Designing a nanobody against an ArsR family regulator

The target is an ArsR family transcriptional regulator from Enterobacterales: MIDDILTQDQCLVIVRSLNDYHGELNESVFQDCLEAYGHKVSRACVRVLLAWLAKQDLLRLDTLPGGYLVAHLCGSGQEVAEGRATVLGVKKPRRR

The starting design is a nanobody: QVQLVESGGGLVQAEGSLRLSCLVSGDLFSRSLVGWYRQAPGKQREFVARILSRDKTNYADSVRGRFTISKDNSKKTLYLQMGSLQPEDTAVYYCRLAYGGEYWGQGTQVTVSS

Predicted structure:
Amino acid sequence: MIDDILTQDQCLVIVRSLNDYHGELNESVFQDCLEAYGHKVSRACVRVLLAWLAKQDLLRLDTLPGGYLVAHLCGSGQEVAEGRATVLGVKKPRRR
Amino acid sequence: QVQLVESGGGLVQAEGSLRLSCLVSGDLFSRSLVGWYRQAPGKQREFVARILSRDKTNYADSVRGRFTISKDNSKKTLYLQMGSLQPEDTAVYYCRLAYGGEYWGQGTQVTVSS
Repeated sequence: MIDDILTQDQCLVIVRSLNDYHGELNESVFQDCLEAYGHKVSRACVRVLLAWLAKQDLLRLDTLPGGYLVAHLCGSGQEVAEGRATVLGVKKPRRR
Repeated sequence: QVQLVESGGGLVQAEGSLRLSCLVSGDLFSRSLVGWYRQAPGKQREFVARILSRDKTNYADSVRGRFTISKDNSKKTLYLQMGSLQPEDTAVYYCRLAYGGEYWGQGTQVTVSS
């Protein structure tokens, strides 16, 4: 259960970024997106957040050759990213 | 197949300007995170600037206010306008495109003489 508002915002950045990039992103891009929105987090932290979001069925994770992760947005994750649904632990988008 | 080709590097005097270009082949340009990195001799490659979704830009502190990143989706070209150049900006500059995969150009040399 994610109850820290900063971590909940990080989850929102991840889900919205994944939606903005048409539902597919590798793990390195999430760290870049988080940094651009003021969240300086480790790659390990990104992986923890991705695993948790996958457990919530907002995205799926695949492991590619070389062992890095690629995330694929689920329909429920798209609903959250676009503000049509809420999930405890993910911050609500401010507009739309 | 995605290919990235940098151009526009060269030798320039301190306080001068250069504009780098990166032409991207393939359909992924408009849908990807794009950016510039650089590597000086004997140093690790470092972030310079990037454009994310919704046209959000992000710069390394060392170049903020002097460099401007931009792109033209119709020409599939990423740009870096470099102003007020200093000798410490000397490096090979690389463009990067990332989404599900990650792609790098071969780099273009920028040399700033004092």

Every structure and binding outcome here is computed rather than measured. Residues are numbered sequentially along each chain, without an antibody numbering scheme.

All three of the nanobody's binding loops meet the target. In CDR1, Arg31 rests against target His22, and Leu33 against target Tyr21 and Val29. CDR2 lies across a helical surface, forming salt bridges from Arg50 to target Asp32 and Glu35 and from Arg54 to target Asp20. CDR3 hydrogen bonds through its backbone to target Asn26, in a strand. Each design mutates the best nanobody so far, called the reference.

1. What happens when CDR3 takes Arg96→Pro, Tyr99→Phe and Gly100→Ser? Prediction: binding is greatly reduced. No reliable binding arrangement emerges. Proline cannot reproduce Arg96's hydrogen bond to target Ser28 or its salt bridge to target Asp32, and may distort the loop, though the three mutations cannot be judged separately.

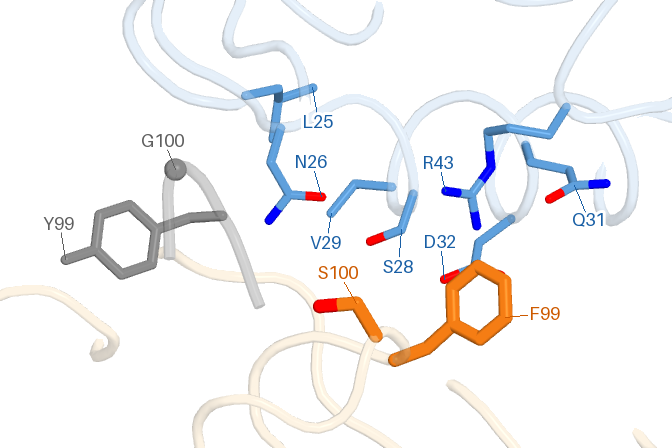
Tyr99→Phe and Gly100→Ser overlaid on the reference pose near target Asn26 and Ser28, with old side chains gray, new ones orange and target residues blue. In every panel, a dashed line is a polar contact in that particular model; the text follows the consensus of the predictions, so the two can differ.

2. How does a design with Leu33→Ile, Leu52→Gln and Glu102→Met fare? Prediction: it is expected to be a far weaker binder. Its placement is uncertain. Glu102 only grazes the target, but both leucines cover nonpolar surface, Leu52 at target Cys33 and Ala36. Changing their shape or polarity may spoil that fit.

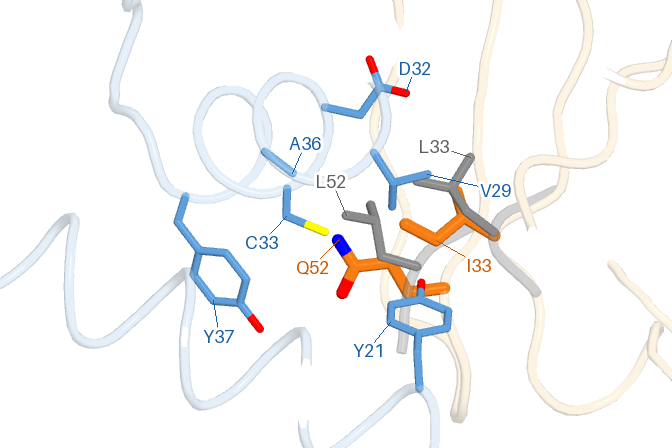
Leu33→Ile and Leu52→Gln overlaid on the reference pose near target Tyr21, Val29, Cys33 and Ala36.

3. What about Ser32→Arg, Arg50→Lys and Glu102→Ser, one in each loop? Prediction: affinity is much lower. The complex cannot be modelled with confidence. Lysine keeps the charge facing target Asp32 and Glu35, while arginine adds bulk where Ser32 brushes target Tyr21, but the cause remains unclear.

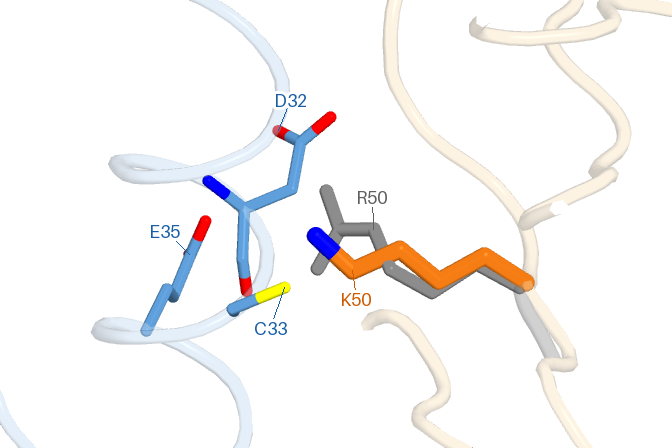
Arg50→Lys overlaid on the reference pose beside target Asp32 and Glu35.

4. What does Arg96→Ser do alone? Prediction: it sharply diminishes binding. No dependable pose remains. Serine is uncharged and much shorter, so arginine's reach to target Ser28 and Asp32 probably anchors CDR3. Losing that anchor could also account for the first design.

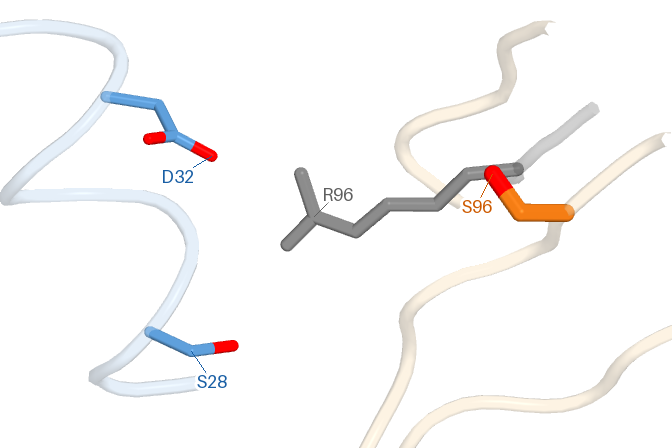
Arg96→Ser beside target Ser28 and Asp32.

5. How does CDR3 respond to Gly101→Arg and Glu102→Asp? Prediction: binding is improved. Position 101 gives up its backbone hydrogen bond to target Asn26, but Asp102 bonds to target Asn26, Ser28 and Tyr68, where glutamate made only glancing contact. The shorter side chain plausibly places its carboxylate better, although neither mutation is tested alone. Both enter the reference.

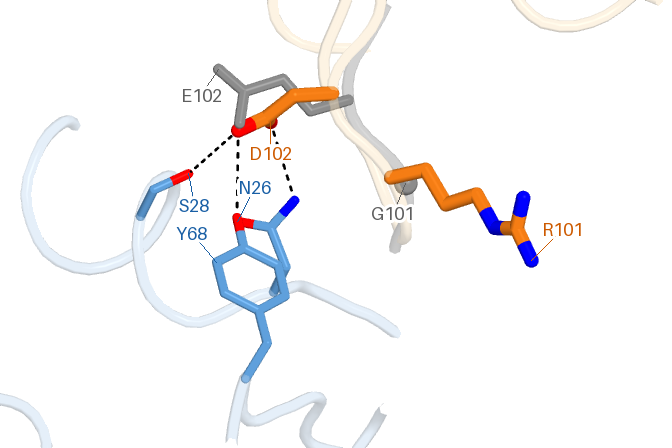
Glu102→Asp and Gly101→Arg near target Asn26, Ser28 and Tyr68.

6. What follows from Arg31→Ile in CDR1? Prediction: the design binds far worse. Isoleucine rests against target His22 just as arginine does, so the contacts do not explain the drop. Positive charge near this acidic surface may matter, or the branched side chain may disturb the loop.

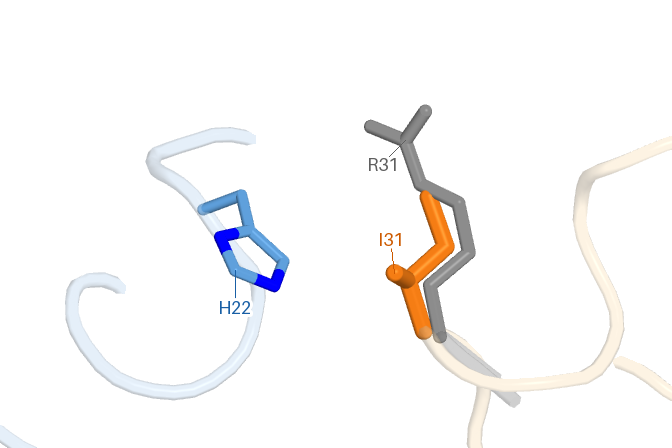
Arg31→Ile beside target His22.

7. How do Lys56→Met and Asp102→Leu work together? Prediction: affinity falls steeply. The nanobody has no convincing position on the target. Methionine might mimic lysine's contact with target Ala36 and Tyr37, but leucine cannot make Asp102's hydrogen bonds, making it the likelier, though unproven, cause.

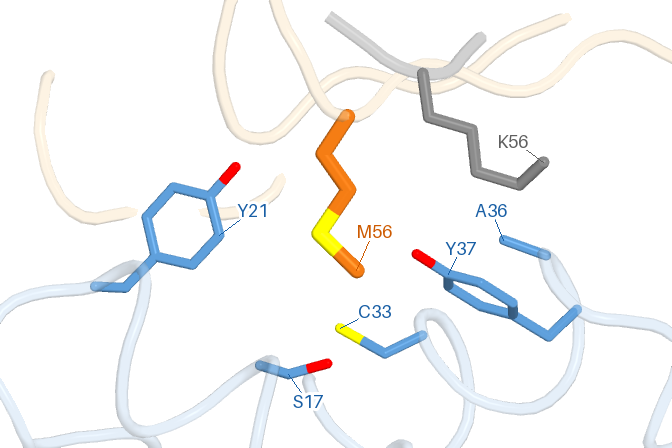
Lys56→Met near target Ala36 and Tyr37.

8. What is the effect of Ser53→Trp in CDR2? Prediction: binding is severely reduced. Serine nestles against target Asp20 and Tyr21, bonding to the first through its side chain and the second through its backbone. With tryptophan the pose becomes unreliable, suggesting there is no room for a large ring.

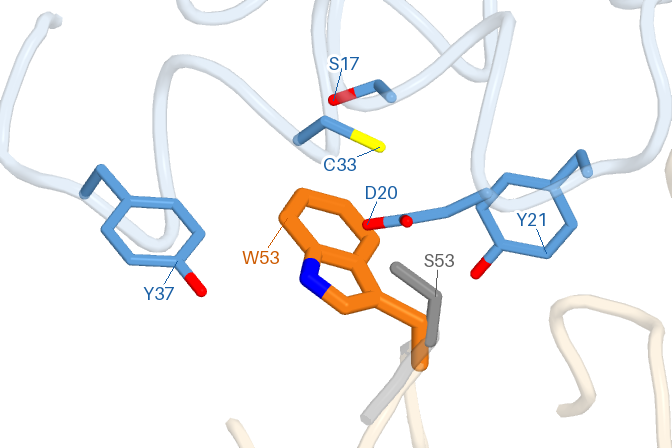
Ser53→Trp near target Asp20 and Tyr21.

9. Where do Leu33→Ile and Tyr99→Trp lead? Prediction: to a weaker binder. Trp99 keeps the backbone bonds to target Asn26, leans on target Glu24 and adds hydrogen bonds to the backbone of target Tyr21 and Glu24. Ile33, however, loses the contact that leucine now has with target Asp32. Either mutation could be responsible, and added hydrogen bonds evidently guarantee nothing.

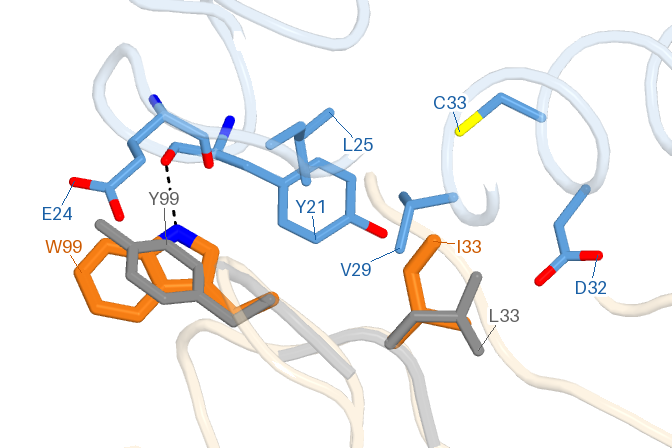
Tyr99→Trp and Leu33→Ile near target Tyr21, Glu24, Val29 and Asp32.

10. What does Arg50→Leu change? Prediction: binding is essentially unchanged. Leucine still lies against target Asp32, but the salt bridges to that residue and target Glu35 disappear. They seem to add little, perhaps because water competes for the charges. The reference keeps arginine.

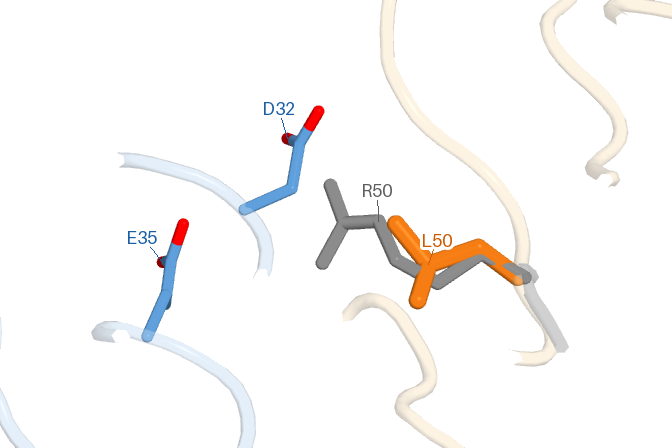
Arg50→Leu beside target Asp32 and Glu35.

11. And Gly100→Val in CDR3? Prediction: it boosts binding. The backbone bond to target Asn26 survives, and the new side chain fits against target Glu24 and Val70. Covering this strand surface apparently outweighs Leu33's lost contact with target Tyr21. Val100 joins the reference.

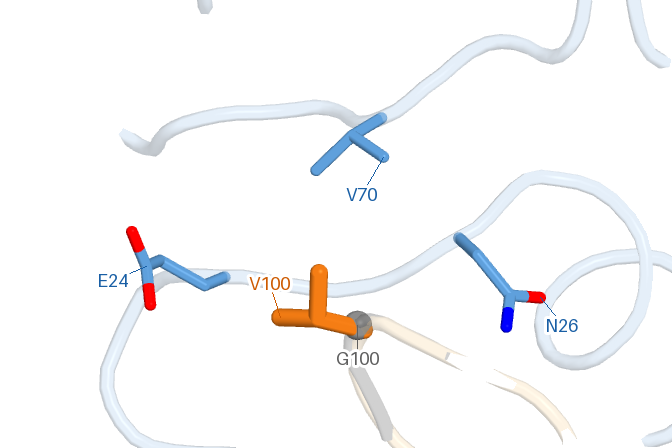
Gly100→Val near target Glu24, Asn26 and Val70.

12. What comes of Arg50→Asn, Leu52→Thr and Val100→Met? Prediction: the design is a much weaker binder. Its pose is unresolved. Both CDR2 side chains shorten, and flexible methionine replaces compact valine by target Val70. Poorer packing at either site is plausible, but the blame cannot be assigned.

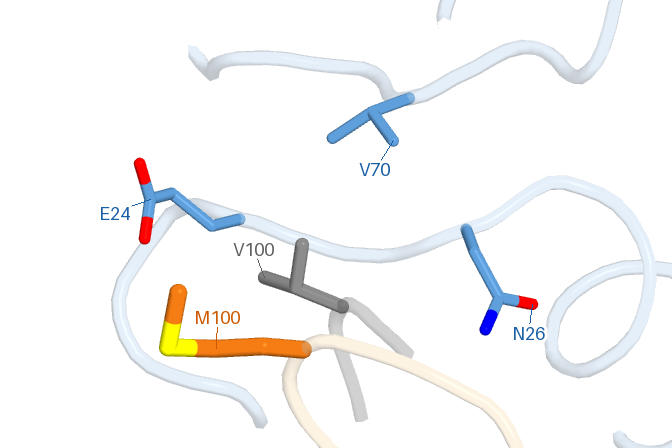
Val100→Met overlaid on the reference pose near target Glu24 and Val70.

13. How do Ser53→Ala, Asn58→Asp and Tyr99→Leu compare with the reference? Prediction: affinity is higher. Ala53 loses the hydroxyl bond to target Asp20 but retains its close fit and its backbone bond to target Tyr21. Asp58 still meets target Ala36, and Leu99, like tyrosine, contacts target Tyr21 and bonds to target Asn26. The contacts leave the gain unexplained, and all three mutations are carried forward.

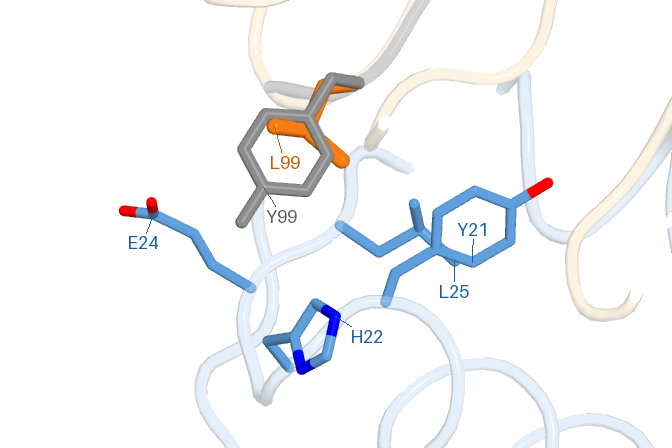
Tyr99→Leu near target Tyr21 and Glu24.

14. What if CDR2 receives Arg50→Gln and Leu52→Gln? Prediction: the design binds worse. Gln50 scarcely reaches target Asp32, and Leu33 loses contact with it too. Gln52 bonds to that residue's backbone and stays against target Cys33, but leaves target Ala36. Since Arg50's salt bridges appear dispensable, lost packing is the likelier explanation.

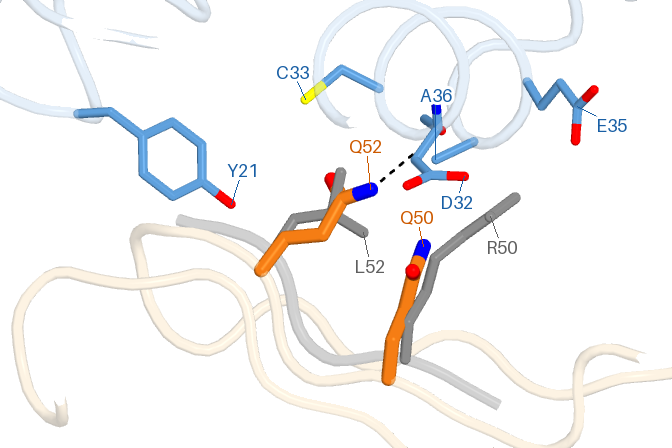
Leu52→Gln and Arg50→Gln near target Asp32, Cys33 and Ala36.

15. How does CDR1 take Arg31→Lys and Leu33→Met? Prediction: affinity is about the same. Lys31 keeps the positive charge and, like arginine in this reference, only skims target Tyr21. Met33 covers target Tyr21 and Val29, preserving the hydrophobic core of the contact, although it leaves target Asp32 and Leu52 leaves target Ala36. Neither mutation is kept.

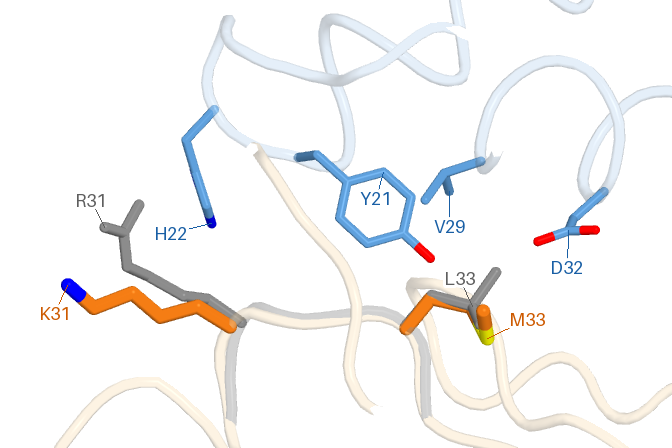
Leu33→Met and Arg31→Lys near target Tyr21, His22 and Val29.

16. What results from Leu33→Ile with Arg50→Lys? Prediction: binding is strongly diminished. Lys50 retains the salt bridges and adds a bond to the backbone of target Asp32, while Ile33 loses target Tyr21. Every design so far with Ile33 fares worse, hinting that branching near the backbone fits poorly here. However, it never appears alone, and Lys50 also features in an earlier setback.

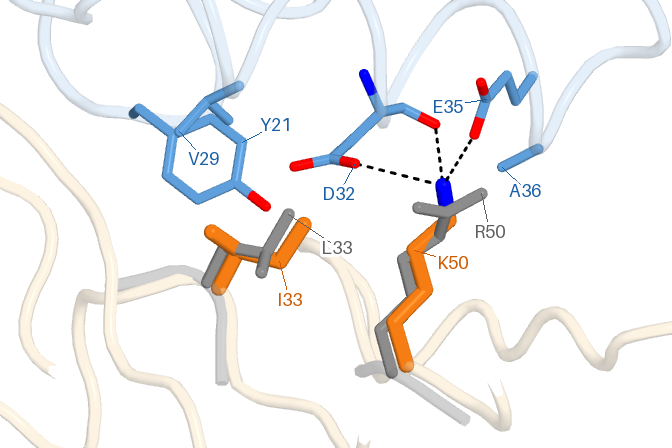
Arg50→Lys and Leu33→Ile near target Tyr21, Asp32 and Glu35.

17. What does Leu99→Ile do in CDR3? Prediction: binding stays level. Isoleucine preserves both the contact with target Tyr21 and the backbone bonds to target Asn26, which depend little on side chain shape. The reference keeps leucine.

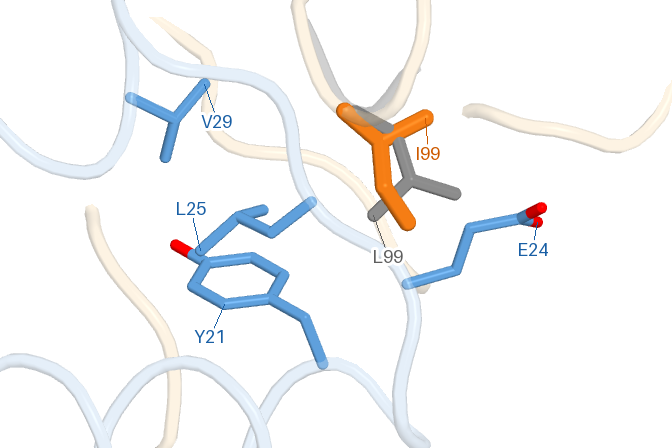
Leu99→Ile near target Tyr21 and Glu24.

18. How does the combination of Arg54→Tyr, Leu99→Tyr and Val100→Gly perform? Prediction: it binds much worse. Tyr54 touches target Asp20 and the target's own Arg96, but forms no salt bridge. Tyr99 loses contact with target Tyr21, and Gly100 gives up valine's packing and backbone bond. These losses probably add up, despite Arg31 regaining target His22.

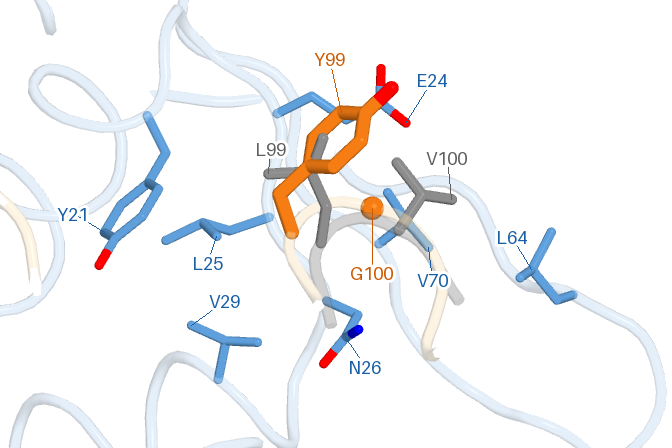
Leu99→Tyr and Val100→Gly near target Tyr21, Glu24, Asn26 and Val70.

19. What happens with Ala98→Phe, Val100→Phe and Asp102→Ser? Prediction: affinity is far lower. Phe98 gains contact with target Val29 and Asp32, and Phe100 keeps valine's partners. But Ser102 drops the bonds to target Asn26 and Tyr68, and binder Arg96 loses its bond to target Ser28. The rings may displace CDR3, or the loop may need its aspartate.

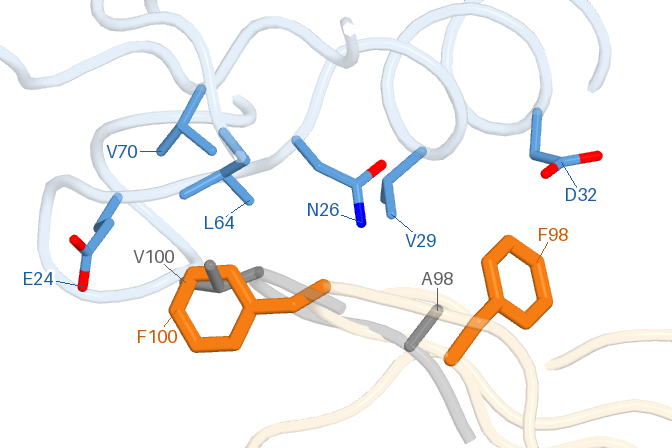
Val100→Phe and Ala98→Phe near target Glu24, Val29, Asp32 and Val70.

The best design is number 13, which carries Ser53→Ala, Asn58→Asp, Tyr99→Leu, Gly100→Val, Gly101→Arg and Glu102→Asp. It has a confidently modelled interface and is predicted to bind far better than the start: QVQLVESGGGLVQAEGSLRLSCLVSGDLFSRSLVGWYRQAPGKQREFVARILARDKTDYADSVRGRFTISKDNSKKTLYLQMGSLQPEDTAVYYCRLALVRDYWGQGTQVTVSS

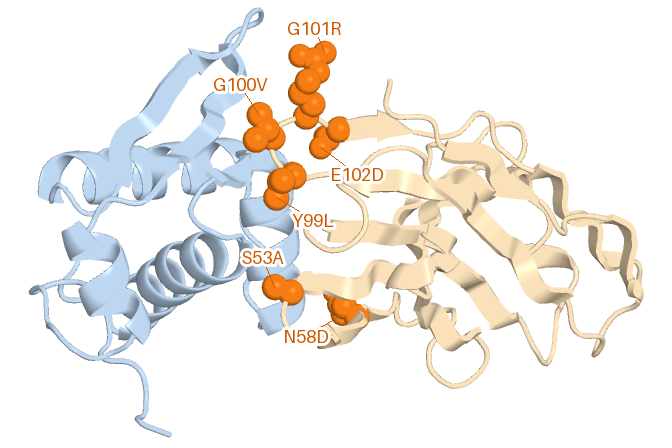
The whole final complex, with the target pale blue, the binder pale orange and side chains that differ from the start as orange spheres.

Against this target, the predictions favor a CDR3 held by well-placed polar groups: Arg96 reaching target Ser28 and Asp32, Asp102 bonding to target Asn26 and Tyr68, and the backbone of positions 99 and 100 bonding to target Asn26. Beside these, they favor compact hydrophobic side chains, with leucine or isoleucine at 99 against target Tyr21 and valine at 100 against target Glu24 and Val70.

On the helical surface, they favor leucine or methionine at 33, a small residue at 53 and a positive side chain at 31. Leu52 against target Cys33 and Ala36, Arg54 paired with target Asp20, and Lys56 against target Tyr37 also look worth keeping, though none is changed alone. Position 50 accepts leucine as readily as arginine.

The clearest things to avoid are serine at 96, tryptophan at 53, isoleucine at 31 and a bare glycine at 100. On evidence from combined mutations only, the predictions also discourage isoleucine at 33, lysine at 50, polar residues at 52 and replacing Asp102.